# Side-chain swaps in a minibinder against a fungal cytochrome b5 domain protein

The target is a fungal cytochrome b5 heme-binding domain-containing protein, possibly just one domain of it. Its site is made of helices and loops, with many aromatic side chains alongside polar and charged ones.

Target sequence: MLWQTYTPAELSRFDGSSEQDKRILMGVQGRVFDVTASAGFYGPGGPYENFAGRDASRGLALQSFDADVLTPTDQPLDTLQDLTQAQKENLQGWLEMYANKYTECGEIRNPPLK

The binder has 89 residues and meets the site with helices 2 and 3.

Starting design: SLLEEFEEKIEELIKEFYEEVKKTKNSDEAKEVVREYIQRVKELLEKYEELAAEEGDEEDIEEIKKIARKLMMSLMRILFELEEKFEKR

Structure prediction before any mutation:
């Protein structure tokens, strides 16, 4: 899979729901991982489907996948500036686990300002 | 209260989880138990969401969701750790 830069809106398309493209992508601290091999977890109906096609950083840091910890895809990326040191360390641990298990296929960035 | 009932069910489920994991003979079996219990926690949460809606107990449901989802995240972390101990995938 080619390395790409995604906006939050572009990333959101890759949630496993498209008949034409079953890929499931997930953002963690600015990096994008292909989690398609775990579609039972992240795909439609799966226990962690809320992360599919989303920036999961705050959710992982806070140990939550509630919809209210996921920044809407039409808004700027979460800056994470309010995380405690323990939450930052928790997020780093998750990032290492995702990077070890899944293929990294890009980065997520805010769209250009107009 | 619904919260107290849920907490009791979660404690029972955690106890059962550890007993089932102890019975496993290898990492693949342990991972399957973890996946099973992720689903069980999800189903228990769905049950209590329905009960809260029927009884109109909105105050307890927010804490119930927090407990369930935090446990599901902990179970997912265990799954990652089991895969790491088994070498790279």
């Amino acid at each position: 899979m080619l390395w790409q830069t995604y906006t939050p809106a572009e990333l959101s398309r890759f949630d496993g729901s498209s008949e034409q493209d079953k890929r499931i992508l997930m953002g963690v601290q600015g990096r994008v991982f292909d989690v398609t091999a775990s579609a039972g977890f992240y795909g439609p109906g799966g226990p962690y489907e809320n992360f599919a096609g989303r920036d999961a950083s705050r959710g992982l840091a806070l140990q939550s996948f509630d919809a209210d910890v996921l920044t809407p895809t039409d808004q700027p990326l979460d800056t994470l500036q309010d995380l405690t040191q323990a939450q930052k360390e928790n997020l780093q641990g998750w990032l290492e686990m995702y990077a070890n298990k899944y293929t990294e296929c890009g980065e997520i960035r805010n769209p250009p300002l107009k | 209260s619904l919260l107290e009932e849920f907490e009791e069910k979660i404690e029972e489920l955690i106890k059962e989880f550890y007993e089932e994991v102890k019975k496993t003979k290898n990492s693949d079996e342990a991972k399957e138990v973890v996946r099973e219990y992720i689903q069980r926690v999800k189903e228990l949460l769905e049950k209590y969401e329905e009960l809260a809606a029927e009884e109109g107990d909105e105050e307890d449901i927010e804490e119930i969701k927090k407990i369930a989802r935090k446990l599901m995240m902990s179970l997912m972390r265990i799954l990652f750790e089991l895969e790491e101990k088994f070498e790279k995938r």

All structures and effects on binding here come from computer prediction, and none is measured. Each step modifies the best design so far, and swaps carry forward only where I say so.

## Step 1: R69V and E84L

On binder helix 3, R69 rests against target F65 and forms a salt bridge with target D66, while E84 grazes target N100. Here the pair keeps predicted binding about steady. V69 retains the F65 contact, and L84 has no stable partner. Binder K65 takes over the salt bridge, which may offset the loss.

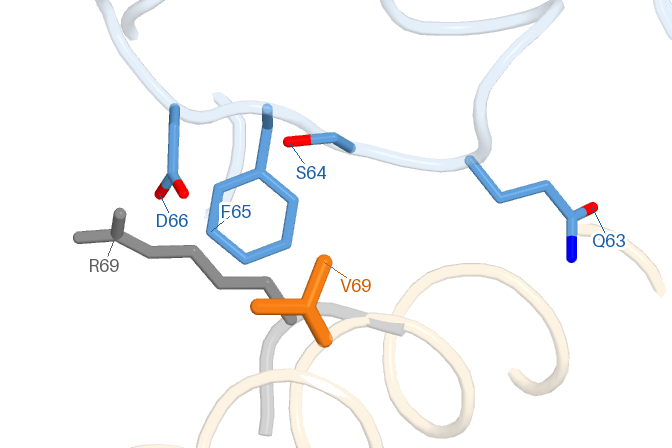
R69V near target F65 and D66, with the old side chain gray, the new one orange and target residues blue. These views use one predicted model apiece and draw its polar contacts as dashes; the discussion ignores those that don't recur across predictions.

## Step 2: R35H

Binder R35, on helix 2, lies against target F41. As a result of R35H, predicted affinity more or less holds. Histidine also meets F41, so that contact apparently doesn't require arginine.

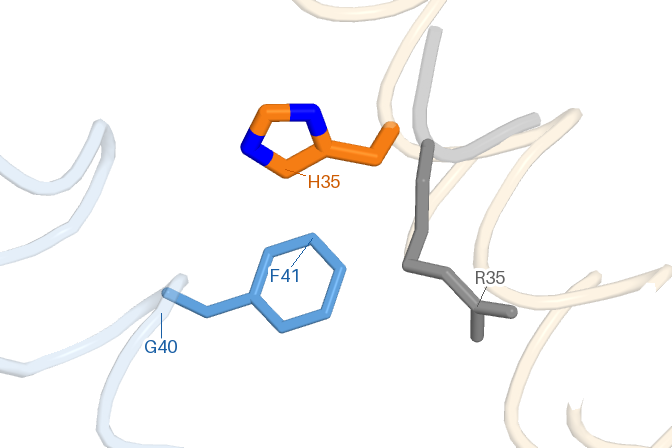
R35H beside target G40 and F41.

## Step 3: M76L

Binder M76, on helix 3, sits against target Y48 and W94. Set against the best design so far, M76L is predicted to outperform it, and it carries forward. Leucine touches the same rings. Being hydrophobic but less flexible than methionine, it may cost less to fix in place.

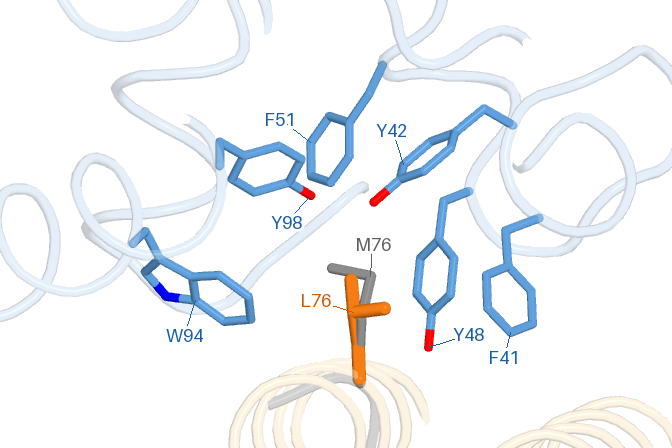
M76L among target F41, Y48, W94 and neighboring aromatics.

## Step 4: M73I and L76E

On binder helix 3, M73 contacts target Y48, F51, Q63, F65 and W94, sharing Y48 and W94 with binder L76. At a quick look, the pair seems to hurt predicted binding badly. No reliable bound arrangement emerges. Burying a charge among aromatics is a plausible cause, but the swaps aren't separated.

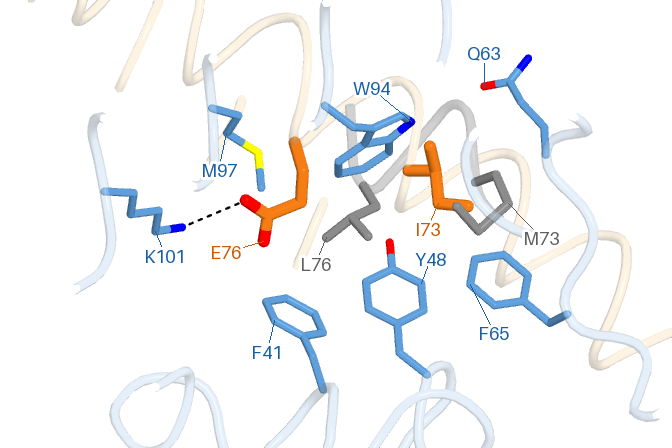
M73I and L76E with target Y48, F65 and W94.

## Step 5: M72F

Binder M72, on helix 3, touches target F65 and makes a backbone hydrogen bond to target Y48. After M72F, the binder is expected to hold on far more loosely than the best design so far. F72 only brushes Y48, binder M73 loses that tyrosine, and binder R77 loses its hydrogen bond to target N90. The rigid ring probably unseats the helix.

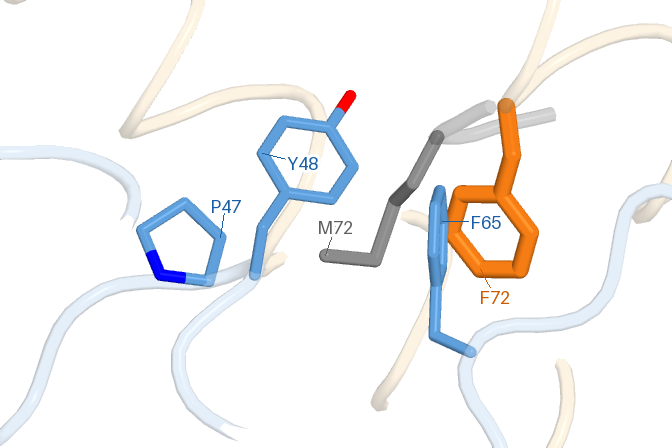
M72F near target P47, Y48 and F65.

## Step 6: L79V and E84Q

On binder helix 3, L79 leans on target F41 and E84 skims target N100. Here the two swaps lower predicted binding. V79 still reaches F41, while Q84 makes no lasting contact. The shorter valine may cover the ring less well, though either swap could be responsible.

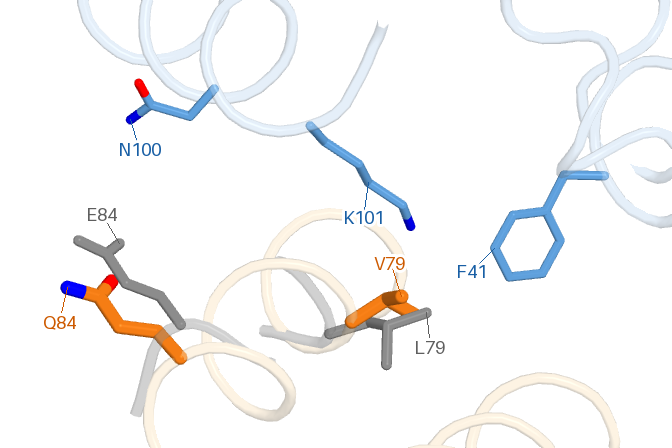
L79V and E84Q with target F41, N100 and K101.

## Step 7: E83R

Binder E83, on helix 3, forms a salt bridge with target K101. As a result of E83R, computed affinity decreases. Arginine now lies against the lysine, and the like charges presumably repel. Binder E87 picks up a bridge to K101, apparently without making up the difference.

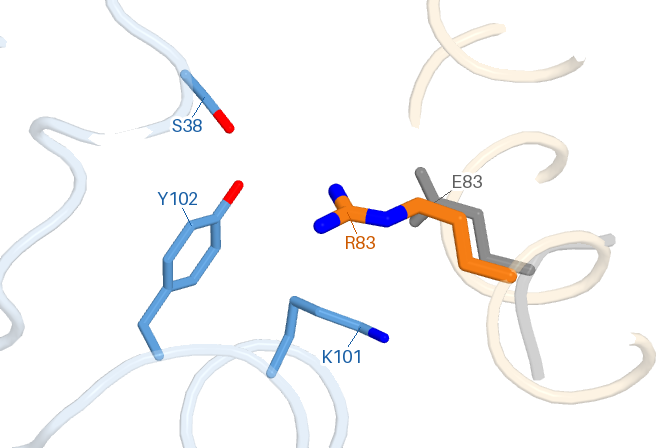
E83R near target S38, K101 and Y102.

## Step 8: K70P

Binder K70, on helix 3, hardly reaches target Q63. In predicted standing, K70P roughly matches the best design so far. Proline makes the same glancing contact. It usually strains a helix, and the contacts don't explain why it is tolerated here.

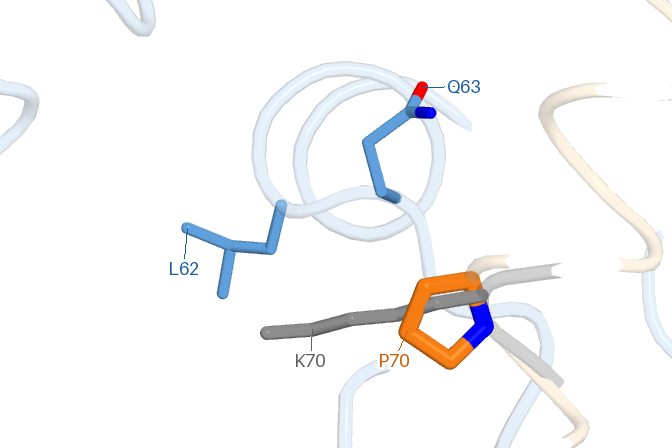
K70P beside target L62 and Q63.

## Step 9: E84I

Binder E84, on helix 3, has only a faint contact with target N100. On a quick pass, E84I seems neutral for predicted binding. Isoleucine touches N100 just as lightly, suggesting this position contributes little in this design.

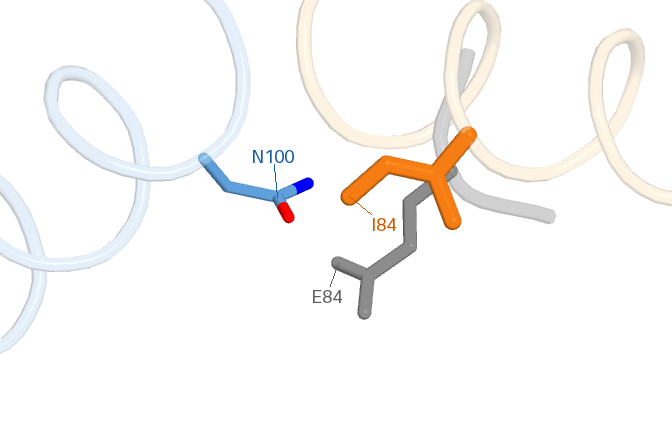
E84I beside target N100.

## Step 10: K42N and R77F

Binder K42, on helix 2, grazes target G45. Binder R77, on helix 3, hydrogen-bonds to target N90 and lies along target W94 and M97. After both swaps, the modelled grip is looser than that of the best design so far. N42 has no steady partner, and F77 keeps the packing without the hydrogen bond. Losing that bond is a likely cause, though neither swap is tested alone.

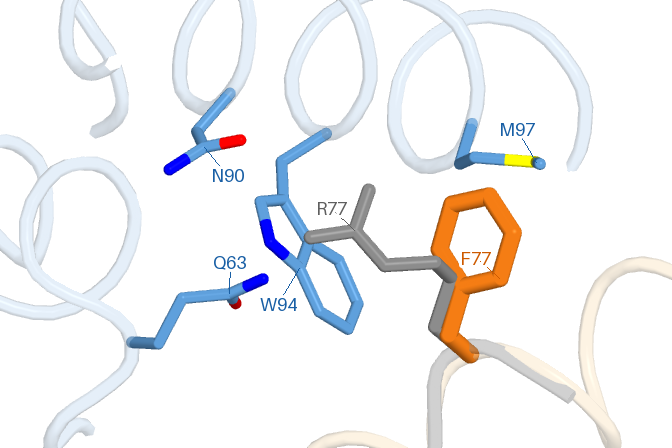
R77F with target Q63, N90, W94 and M97.

## Step 11: L76D

Binder L76, on helix 3, nestles against target Y48 and W94. Here L76D lowers predicted binding sharply. The binder can no longer be placed with confidence, probably because aspartate would have to shed water in an oily site that offers little in return.

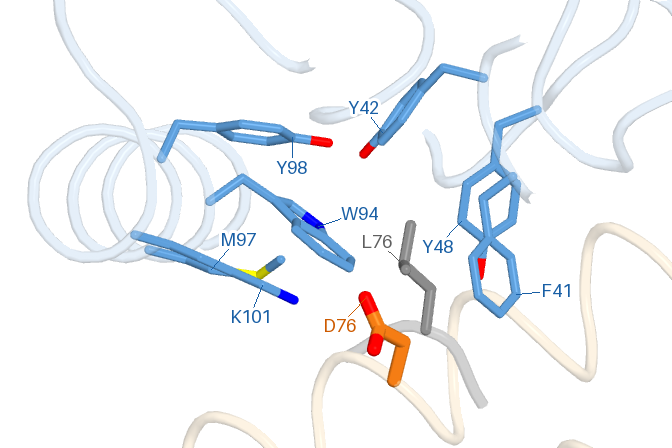
L76D among target F41, Y42, Y48, W94 and Y98.

## Step 12: M73D

Binder M73 reaches from helix 3 to target Y48, F51, Q63, F65 and W94. As a result of M73D, expected affinity drops steeply. There is no trustworthy complex to inspect, but a short, charged side chain seems a poor substitute for a long hydrophobic one among these rings.

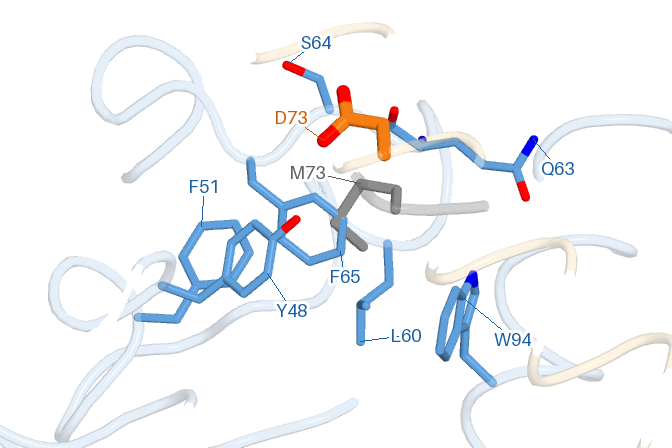
M73D among target Y48, F51, F65 and W94.

## Step 13: L76N

This swap puts a neutral amide on helix 3, where binder L76 meets target Y48 and W94. Compared with the best design so far, L76N is predicted to underperform by a wide margin. The binder's placement is again uncertain. Together with L76D, this suggests that polarity is a problem here even without charge.

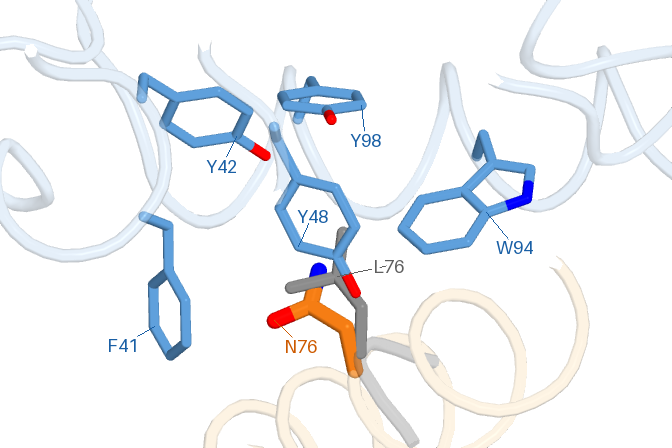
L76N with target F41, Y42, Y48, W94 and Y98.

## Step 14: E83F

Binder E83, on helix 3, pairs its charge with target K101. A quick read of the prediction: E83F seems to hurt binding greatly. The ring touches K101 but cannot form a salt bridge. Binder R69 also loses target F65, and binder M73 loses target Y48 and F51, so the bridge may help position the helix.

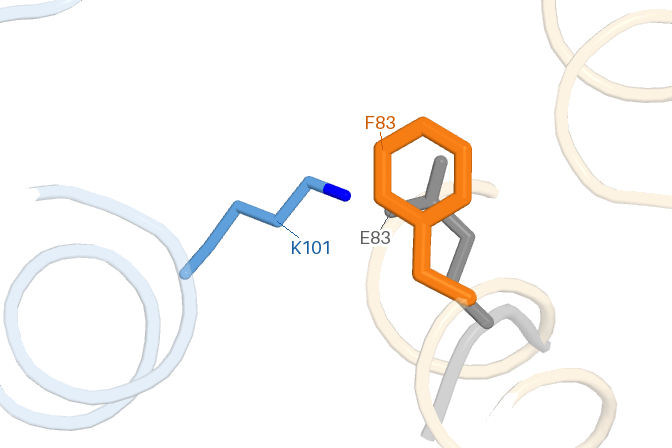
E83F beside target K101.

## Step 15: K31E

Binder K31, on helix 2, has no consistent contact with the target. After K31E, the binder is predicted to hold on more tightly than the best design so far, so the swap joins M76L. E31 now rests against target F41. That contact may account for the gain, though it doesn't explain why glutamate is preferred.

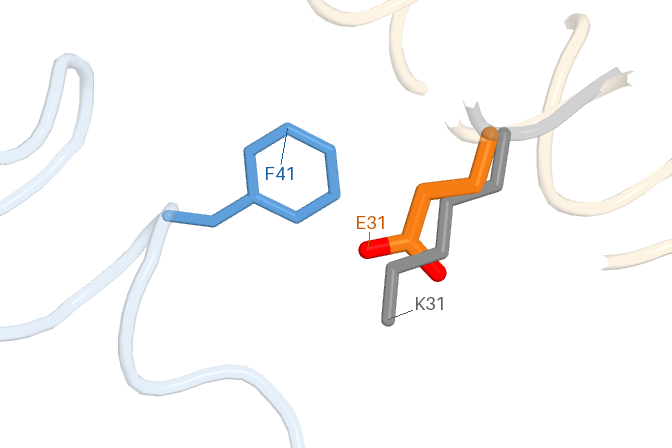
K31E beside target F41.

## Step 16: I38L and L76F

Binder I38, on helix 2, touches target F41, P47 and Y48, while L76, on helix 3, meets target Y48 and W94. Here the pair lowers computed binding severely. L38 keeps the same partners, and F76 adds target F41 and Y42. However, binder M73 loses Y48, and hydrogen bonds to target N90 and N100 disappear. The larger ring may wedge the surfaces apart, although I38L could contribute.

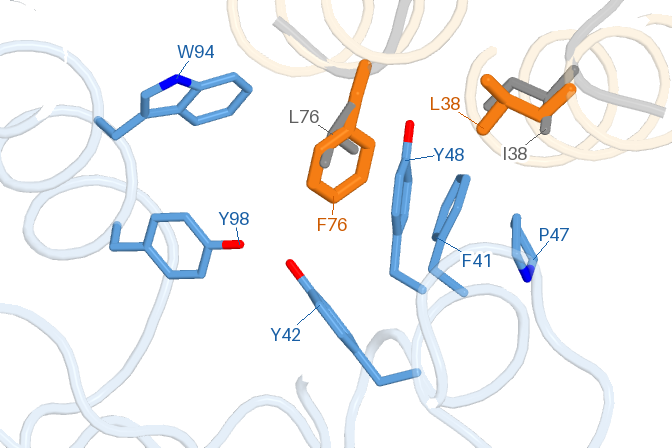
L76F and I38L with target F41, Y42, P47, Y48 and W94.

## Step 17: I38T and L79F

Binder I38, on helix 2, and L79, on helix 3, both contact target F41, with I38 also on target P47 and Y48. As a result of these swaps, predicted affinity decreases. T38 loses F41, F79 adds target K101, and binder M73 loses target Y48 and F51. Shrinking one neighbor of F41 while enlarging another may shift the fit.

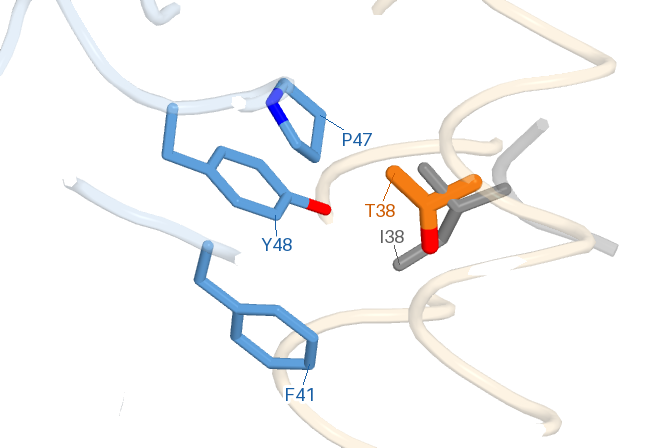
I38T near target F41, P47 and Y48.

## Step 18: R35H and Q39M

On binder helix 2, R35 now touches target G40 and F41 and hydrogen-bonds to the G40 backbone, while Q39 has no settled contact. Against the best design so far, the pair is predicted to come out ahead, and both swaps are kept. H35 preserves arginine's contacts, and M39 adds hydrophobic packing with target P47. R35H alone is neutral in step 2, which points toward M39, but the background differs and Q39M is never isolated.

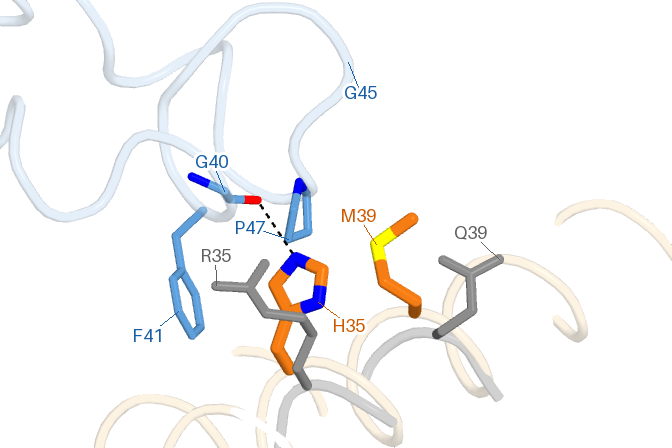
R35H and Q39M near target G40, F41, G45 and P47.

## The final design

The overall best carries K31E, R35H, Q39M and M76L. It is predicted to bind far better than the start, with a confidently modelled interface.

Final sequence: SLLEEFEEKIEELIKEFYEEVKKTKNSDEAEEVVHEYIMRVKELLEKYEELAAEEGDEEDIEEIKKIARKLMMSLLRILFELEEKFEKR

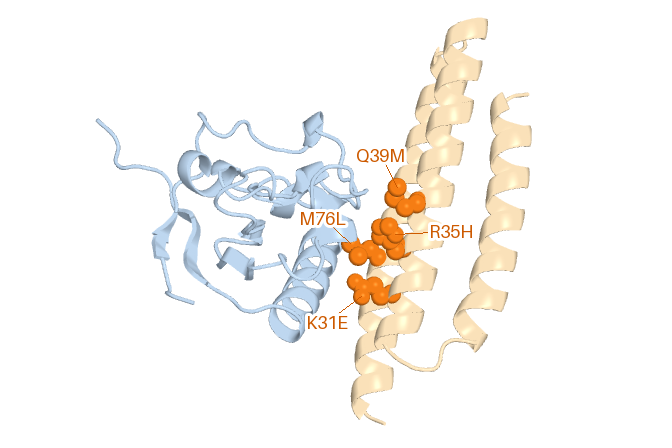
The final complex, with the target pale blue, the binder pale orange and side chains that differ from the start as orange spheres.

## What this target wants

The predictions favor nonaromatic hydrophobic side chains on binder helix 3, namely M72, M73 and L76, against the patch formed by target Y48, F65 and W94. Binder F80 covers target W94, M97, Y98, K101 and Y102, though no alternative is tried.

Around that core, they favor an acid at binder position 83 for target K101, and probably arginine at 77 for its hydrogen bond to target N90. The preferred design also surrounds target F41 with binder E31, H35, I38 and L79, and sets binder M39 on target P47. Binder positions 69, 70 and 84 look more forgiving.

The predictions argue against polar residues at binder position 76, aspartate at 73, phenylalanine at 72 and possibly 76, and arginine or phenylalanine at 83. Extra local contact seems to be a poor trade when it pulls binder M73 away from target Y48.